Designing a minibinder against a lipocalin-like protein

The target was a lipocalin-like domain-containing protein from Cytophagales.

Target sequence: MKRFYLAIFISFALLSGCKDDEPGKEEVQVNNLSKTWSLGADGYVMVNSQDISYDYSEFSIRFSDAGGDKVYYVTNGHYAFPAAIDTWNFTDQNFEEVVRHVDGTVMETNVENNTLTIRFNIPQPSNGKLQGGFGDFEFYLTEYK

Starting binder sequence: MDVELRVEEFLEFKAEIYEIEKDKNDESLEEVLEKALEEIKEFLEALGLPEEAEEVEESFGKYKDEIIEEVEEILNQ

Folding the sequences together gives this model.
């Protein structure tokens, strides 16, 4: 129902579906990730096993590979997601670890049904500038509709 | 990189979040889209695409009112 166009300058060419002879594991994982995720009623954010969900109550992330580029979009990522738009790539044979471009952080992802778990470490900065923490983050998210 | 597609997808994402959360948020759609422009510029510059970042900014600045109006019409369908 809701469609958004930059109709004045950016022509959007609808890509014809190119049929793959077989969907690979990577394509399946990209499709599983390519949704909008938020905390919702059951989600949480932990850092070093401490619940900091209050600071991320309006967090959302959407993954996409439309047009052949792997990108994600974030709202309210604070210091855990320093770029609101970033590129990503898989780094493992199971297509569960993604590296983000902004800082090279490797994020472990697990998609089950309507949930996504993201785990990663942000090391203590050498100058201590990051507010909002460092350490072992865990985002437990649900599909945002 | 298909810059036009990334811009469209990101603005769509921001507009959808704005609509879902507008009862909780005092920002106007214009403010949301202006912040989105800055985020797009930062992204393109980080990728080494500063000319594209300038083109997006110029296009948004020139056609901002039309873009906002079109987004509002779509959201109020």

All structures and binding outcomes described here came from computation, and none was measured.

Round 1. Ile17Gln and Tyr63Phe together were predicted to leave binding about unchanged, so the starting design remained the incumbent. In the binder's first helix, Ile17 had packed against target Thr75 and Tyr144, whereas glutamine only grazed target Thr36 and Ser60. Binder Glu21 also lost its hydrogen bond to target Tyr144. Phe63, in the third helix, gained a contact with target Arg3, which may have offset these losses.

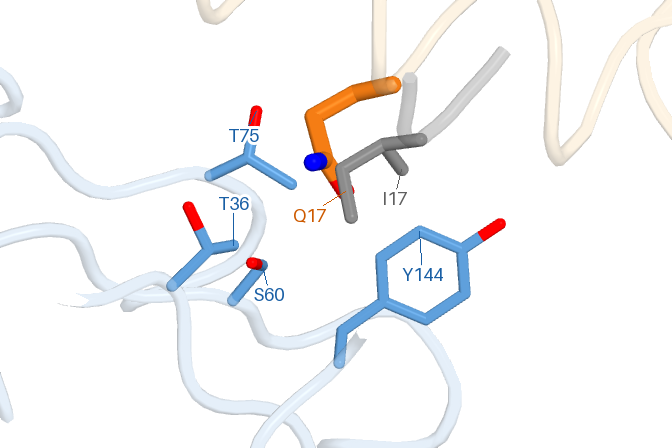
Ile17Gln near target Thr36, Ser60, Thr75 and Tyr144, with the old side chain gray, the new one orange and target residues blue. The close-ups each come from a single predicted structure, whose polar contacts are dashed; the discussion ignores those that don't recur across predictions.

Round 2. With Arg6Ile and Leu47Gln, predicted affinity was far higher, and this design became the incumbent. Arg6, in the first helix, had hydrogen-bonded to the backbone of target Ala66 and Asp69 and packed on Val71. Isoleucine made only glancing contacts, as did Gln47 in the second helix. The binder shifted, bringing its Glu9 against target Ala66. Removing the long arginine may have allowed a better fit, but the contacts did not explain so large a gain, and neither mutation could be credited alone.

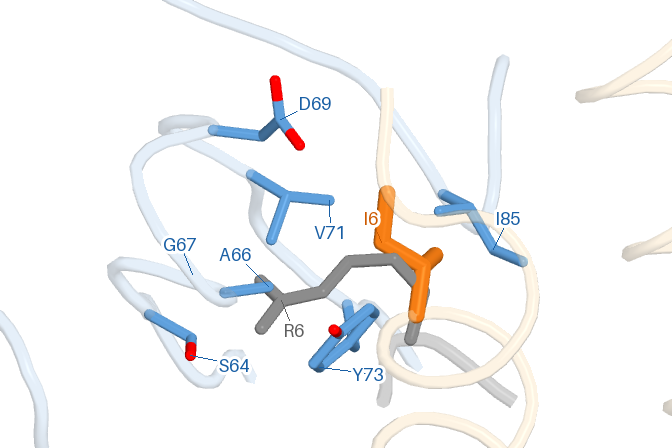
Arg6Ile near target Ala66, Asp69, Val71 and Tyr73.

Round 3. Met1Lys with Ile6Trp was expected to hurt binding greatly and was discarded. Tryptophan packed on target Asp69 and Val71, but the N-terminal lysine barely reached Asp69, against which methionine had rested. Binder Asp2 lost its backbone hydrogen bond to that aspartate, and binder Glu9 left target Ala66. The bulky indole may have displaced the start of the helix.

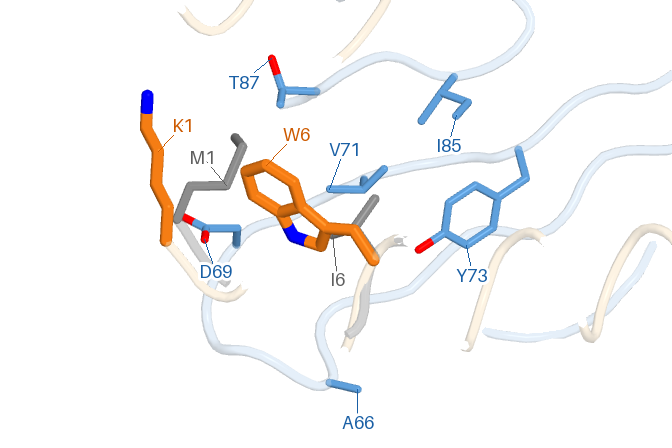
Ile6Trp and Met1Lys near target Ala66, Asp69 and Val71.

Round 4. Glu8Ala and Ala46Ser made little difference to predicted affinity, and the incumbent stood. In the first helix, Glu8 had no lasting target contact, and alanine merely brushed target Ile8 and Phe12. In the second, serine lost alanine's faint contact with target His101. Both positions appeared peripheral.

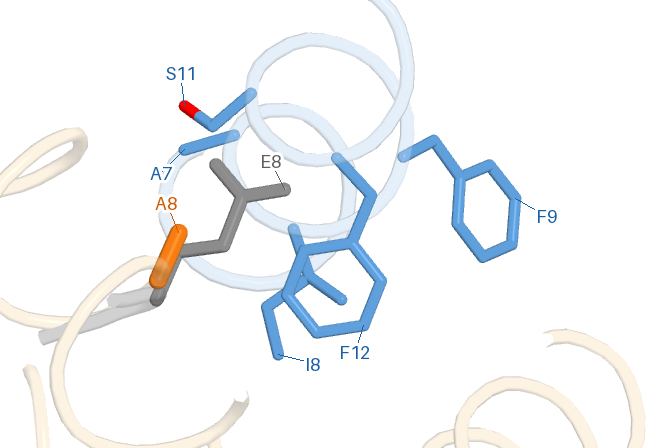
Glu8Ala near target Ile8 and Phe12.

Round 5. Glu21Asn combined with Tyr63Phe was predicted to be roughly neutral and was not kept. Asparagine removed a negative charge that the first helix had held close to target Glu58, but it gave up the hydrogen bond to target Tyr144, so the effects may have cancelled. The binder moved and its Ile17 packed on target Thr75, while position 63 stayed clear of the target.

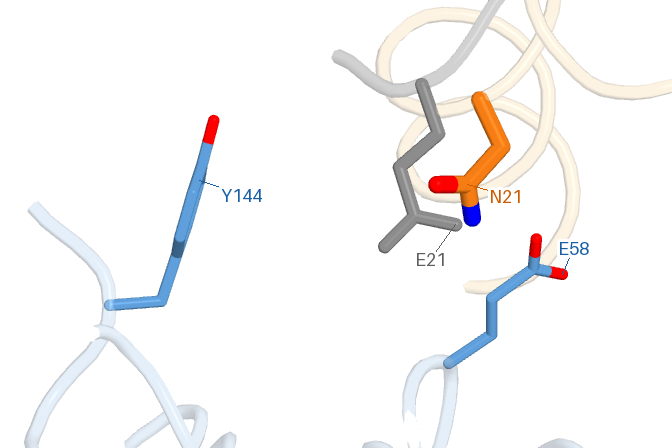
Glu21Asn with target Glu58 and Tyr144.

Round 6. Glu21Gln and Phe43Met were predicted to impair binding, leaving the incumbent in place. Glutamine made much the same trade at position 21 as asparagine had. In the second helix, Phe43 had covered target Ile85, Asp86 and Thr87, but methionine reached only Ile85, and the binder shifted. Loss of the broad aromatic face was the likelier cause.

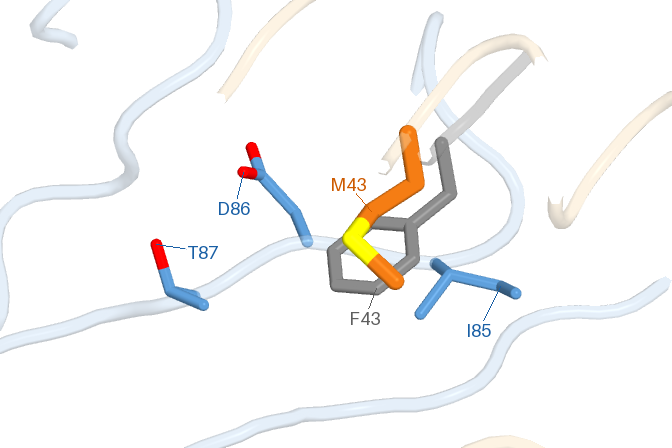
Phe43Met with target Ile85, Asp86 and Thr87.

Round 7. Phe43Leu and Glu70Leu gave a much lower predicted affinity and were dropped. Position 70, in the third helix, made no stable target contact before or after. Leucine at 43, like methionine, held only target Ile85 as the binder moved, suggesting that hydrophobicity alone could not replace the ring's reach along this strand.

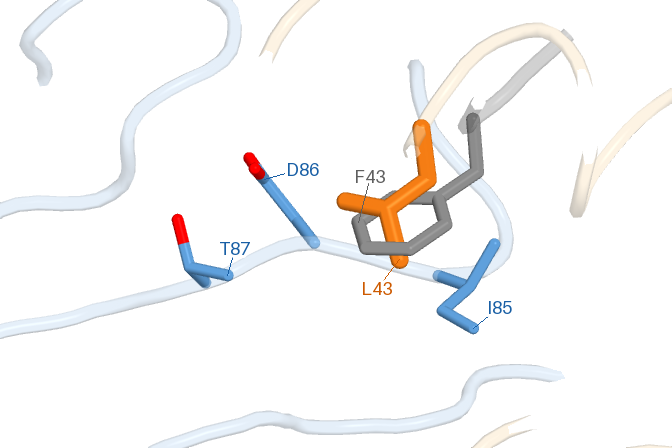
Phe43Leu with target Ile85, Asp86 and Thr87.

Round 8. Ile17Gln together with Glu21Asn was predicted to improve binding, and both joined Ile6 and Gln47 in a new incumbent. Gln17 exchanged isoleucine's contact with target Tyr144 for a hydrogen bond to Ser60 and packing on Thr75. Asn21 lost the bond to Tyr144 but lay against target Glu58 without charge repulsion. Neutral amides thus seemed to suit this polar patch. Each had made little difference when paired with Tyr63Phe, so the gain may have needed both.

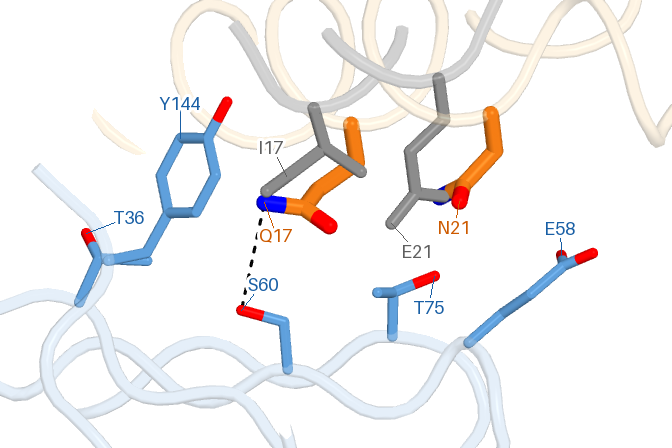
Ile17Gln and Glu21Asn with target Glu58, Ser60, Thr75 and Tyr144.

Round 9. Glu8Ser and Phe43Asn were expected to hurt binding severely and were rejected. Position 8 was out of contact in both forms. The small, polar Asn43 only skimmed target Ala83, Ala84 and Ile85, and as the binder shifted, its first two residues lost hold of target Asp69. This again pointed to Phe43 as an anchor.

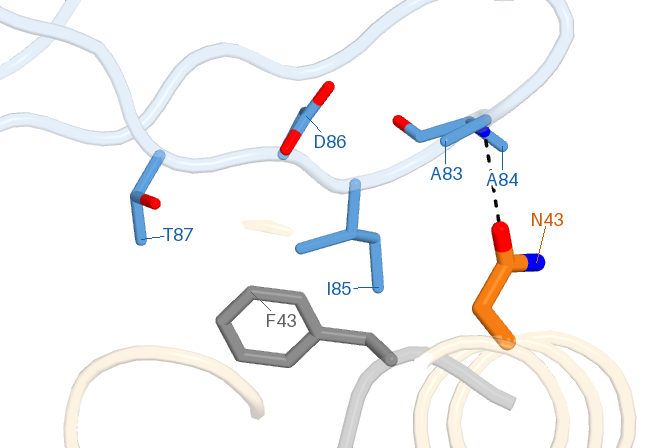
Phe43Asn near target Ala83, Ala84, Ile85, Asp86 and Thr87.

Round 10. Predicted affinity was lower with Val7Gln and Gln17Ser, so the incumbent stayed. Position 7, in the first helix, never engaged the target. Serine kept the hydrogen bond to target Ser60 and added one to Thr75, but the binder moved and its Asp2 lost the bond to target Asp69. A shorter side chain may have formed its bonds at the expense of the fit elsewhere.

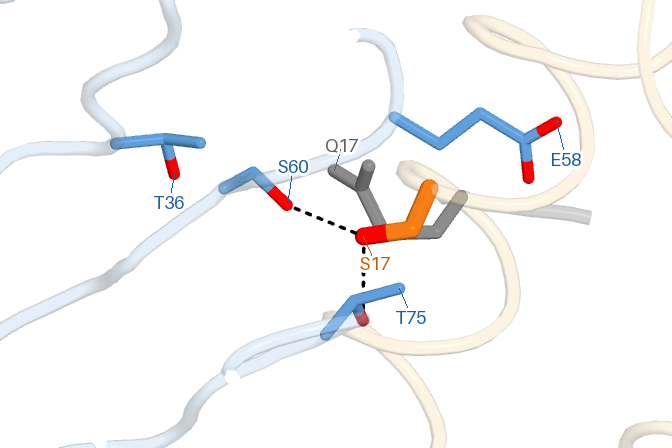
Gln17Ser with target Thr36, Glu58, Ser60 and Thr75.

Round 11. Ile40Lys and Glu70Ile were predicted to impair binding greatly and were abandoned. No reliable bound arrangement emerged, so new contacts could not be read. Ile40, in the second helix, had packed on target Ile85. In this incumbent, Glu70 lay against target Tyr5 and Leu6 and hydrogen-bonded to the Leu6 backbone. Either placing a charge at a hydrophobic contact or removing that bond could have been responsible.

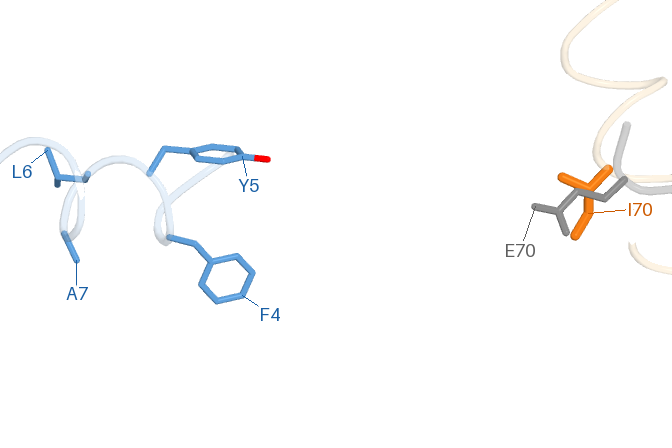
Glu70Ile with target Phe4, Tyr5, Leu6 and Ala7.

Round 12. Gln17Val with Gln47Leu lowered predicted affinity and was set aside. Valine still packed on target Thr75 but could not hydrogen-bond to Ser60, and leucine lost glutamine's light contacts with target Asp86, Thr87 and His101. In the shifted complex, binder Ile40 left target Ile85 and binder Phe43 left target Asp86. The result fitted a preference for glutamine at either position or both.

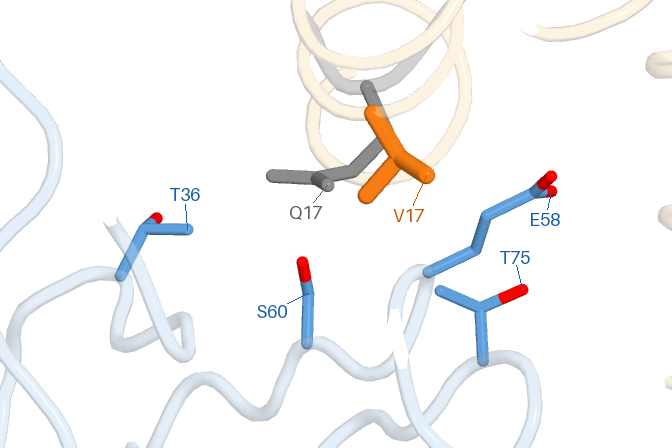
Gln17Val with target Thr36, Glu58, Ser60 and Thr75.

Round 13. Phe10Ile and Ile67Met were expected to hurt binding badly, and the incumbent was retained. Position 67, in the third helix, did not touch the target. In the first helix, Phe10 had spanned target Tyr73, Ala84 and Ile85, and isoleucine missed Ala84. The binder moved, its Gln17 and Ile40 losing their packing, which suggested that the ring helped seat both helices.

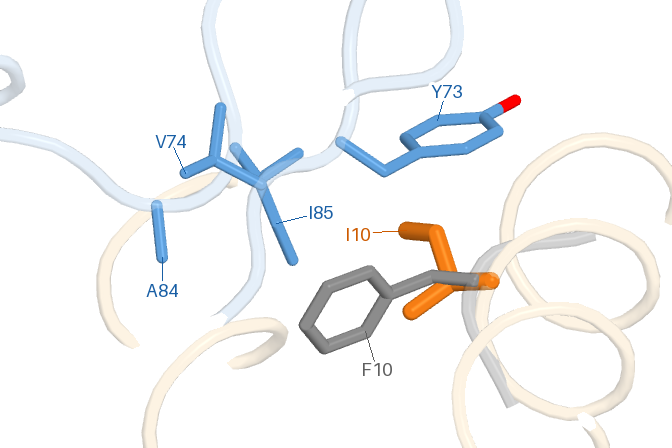
Phe10Ile with target Tyr73, Val74, Ala84 and Ile85.

Round 14. For Phe10Tyr with Phe43Leu, predicted affinity was far lower, and neither was kept. Tyrosine retained target Tyr73 and Ile85 but lost Ala84, while leucine again held only Ile85. The added hydroxyl may have fitted poorly, although Phe43Leu had already accompanied a large decline and might have sufficed here.

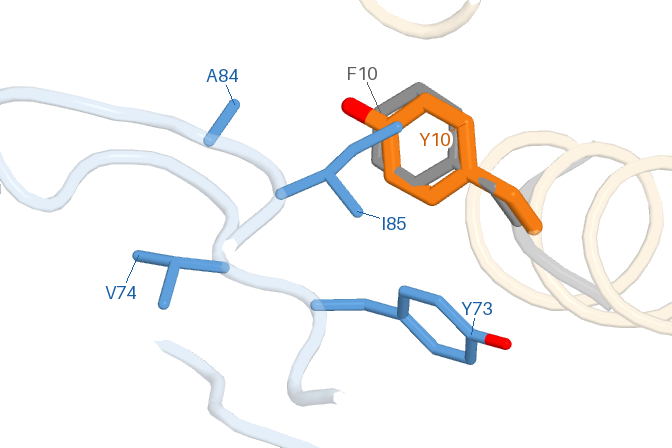
Phe10Tyr with target Tyr73, Val74, Ala84 and Ile85.

Round 15. Glu4Lys and Phe13Ala, both in the first helix, were predicted to impair binding sharply and were discarded. Phe13 had lain across adjacent target strands, Ser60 to Arg62 and Tyr73 to Thr75, whereas alanine touched only Tyr73. The binder shifted, and new contacts, including Lys4 against target Ile10, apparently could not compensate for the missing ring.

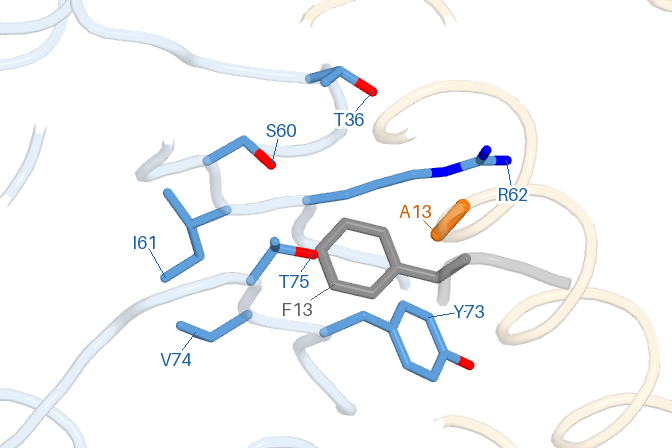
Phe13Ala with target Ser60, Ile61, Arg62, Tyr73, Val74 and Thr75.

Round 16. Glu9Asp and Tyr63Arg were expected to hurt binding and were not adopted. From the first helix, Glu9 had hydrogen-bonded to target Ser64 and Tyr73 and packed on Ala66. Aspartate, with the same charge but one methylene fewer, kept only packing on Tyr73, suggesting that reach mattered. Arg63 also lost tyrosine's contact with target Tyr5, so the cost may have been shared.

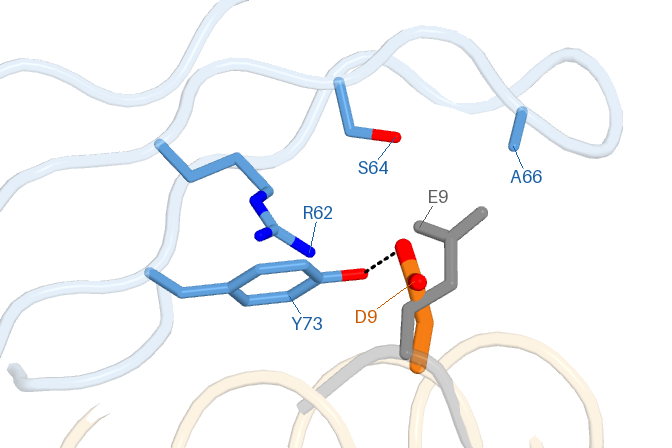
Glu9Asp with target Arg62, Ser64, Ala66 and Tyr73.

Round 17. With Ile6Met and Ile20Trp, predicted affinity fell, and the incumbent held. Methionine packed on target Tyr73 and Ile85, which isoleucine had only grazed. Further along the first helix, tryptophan kept the contact with target Tyr144 and added Ser38. Yet binder Asp2 lost its bond to target Asp69, so the extra bulk may have disturbed the helix's placement.

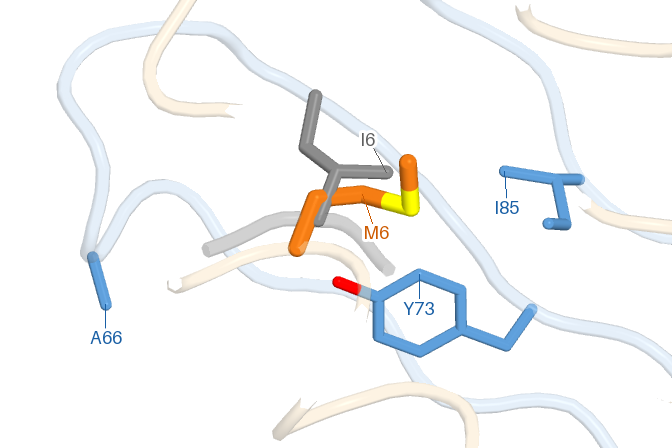
Ile6Met with target Ala66, Tyr73 and Ile85.

The best design came from round 8 and carried Arg6Ile, Ile17Gln, Glu21Asn and Leu47Gln. Its predicted affinity was far higher than the starting design's, and its interface was modelled with confidence.

Final binder sequence: MDVELIVEEFLEFKAEQYEINKDKNDESLEEVLEKALEEIKEFLEAQGLPEEAEEVEESFGKYKDEIIEEVEEILNQ

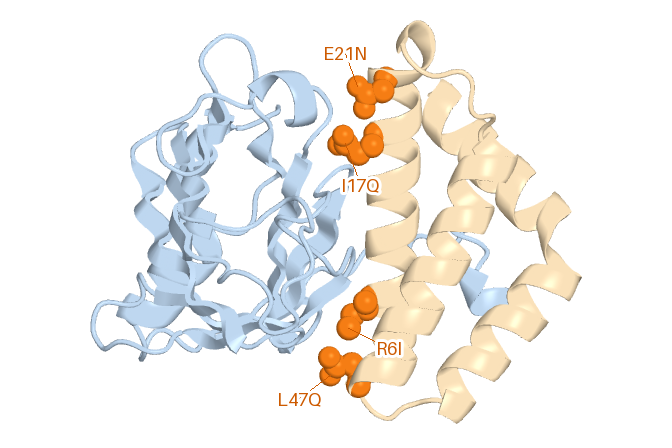
The final complex, with the target pale blue, the binder pale orange and side chains that differ from the start as orange spheres.

The predictions favored a core of binder phenylalanines: Phe10 against target Tyr73, Ala84 and Ile85, Phe13 across the strands bearing Arg62 and Tyr73, and Phe43 along Ile85 to Thr87, supported by hydrophobic Ile40. Around this core they favored polar side chains of sufficient length, with Glu9 reaching target Ser64 and Tyr73, Gln17 reaching Ser60, and neutral Asn21 beside Glu58. Binder Glu16 formed a salt bridge with target Arg62, though it was never varied. The best design also had isoleucine at 6 and 20, glutamine at 47, and Tyr63 and Glu70 against the target's N-terminal segment. Because mutations came in pairs, these preferences remained inferences. On that basis, the predictions argued against replacing the core rings, shortening positions 9 or 17, placing a charge at 40, or adding bulk at 6 or 20 merely to gain contacts.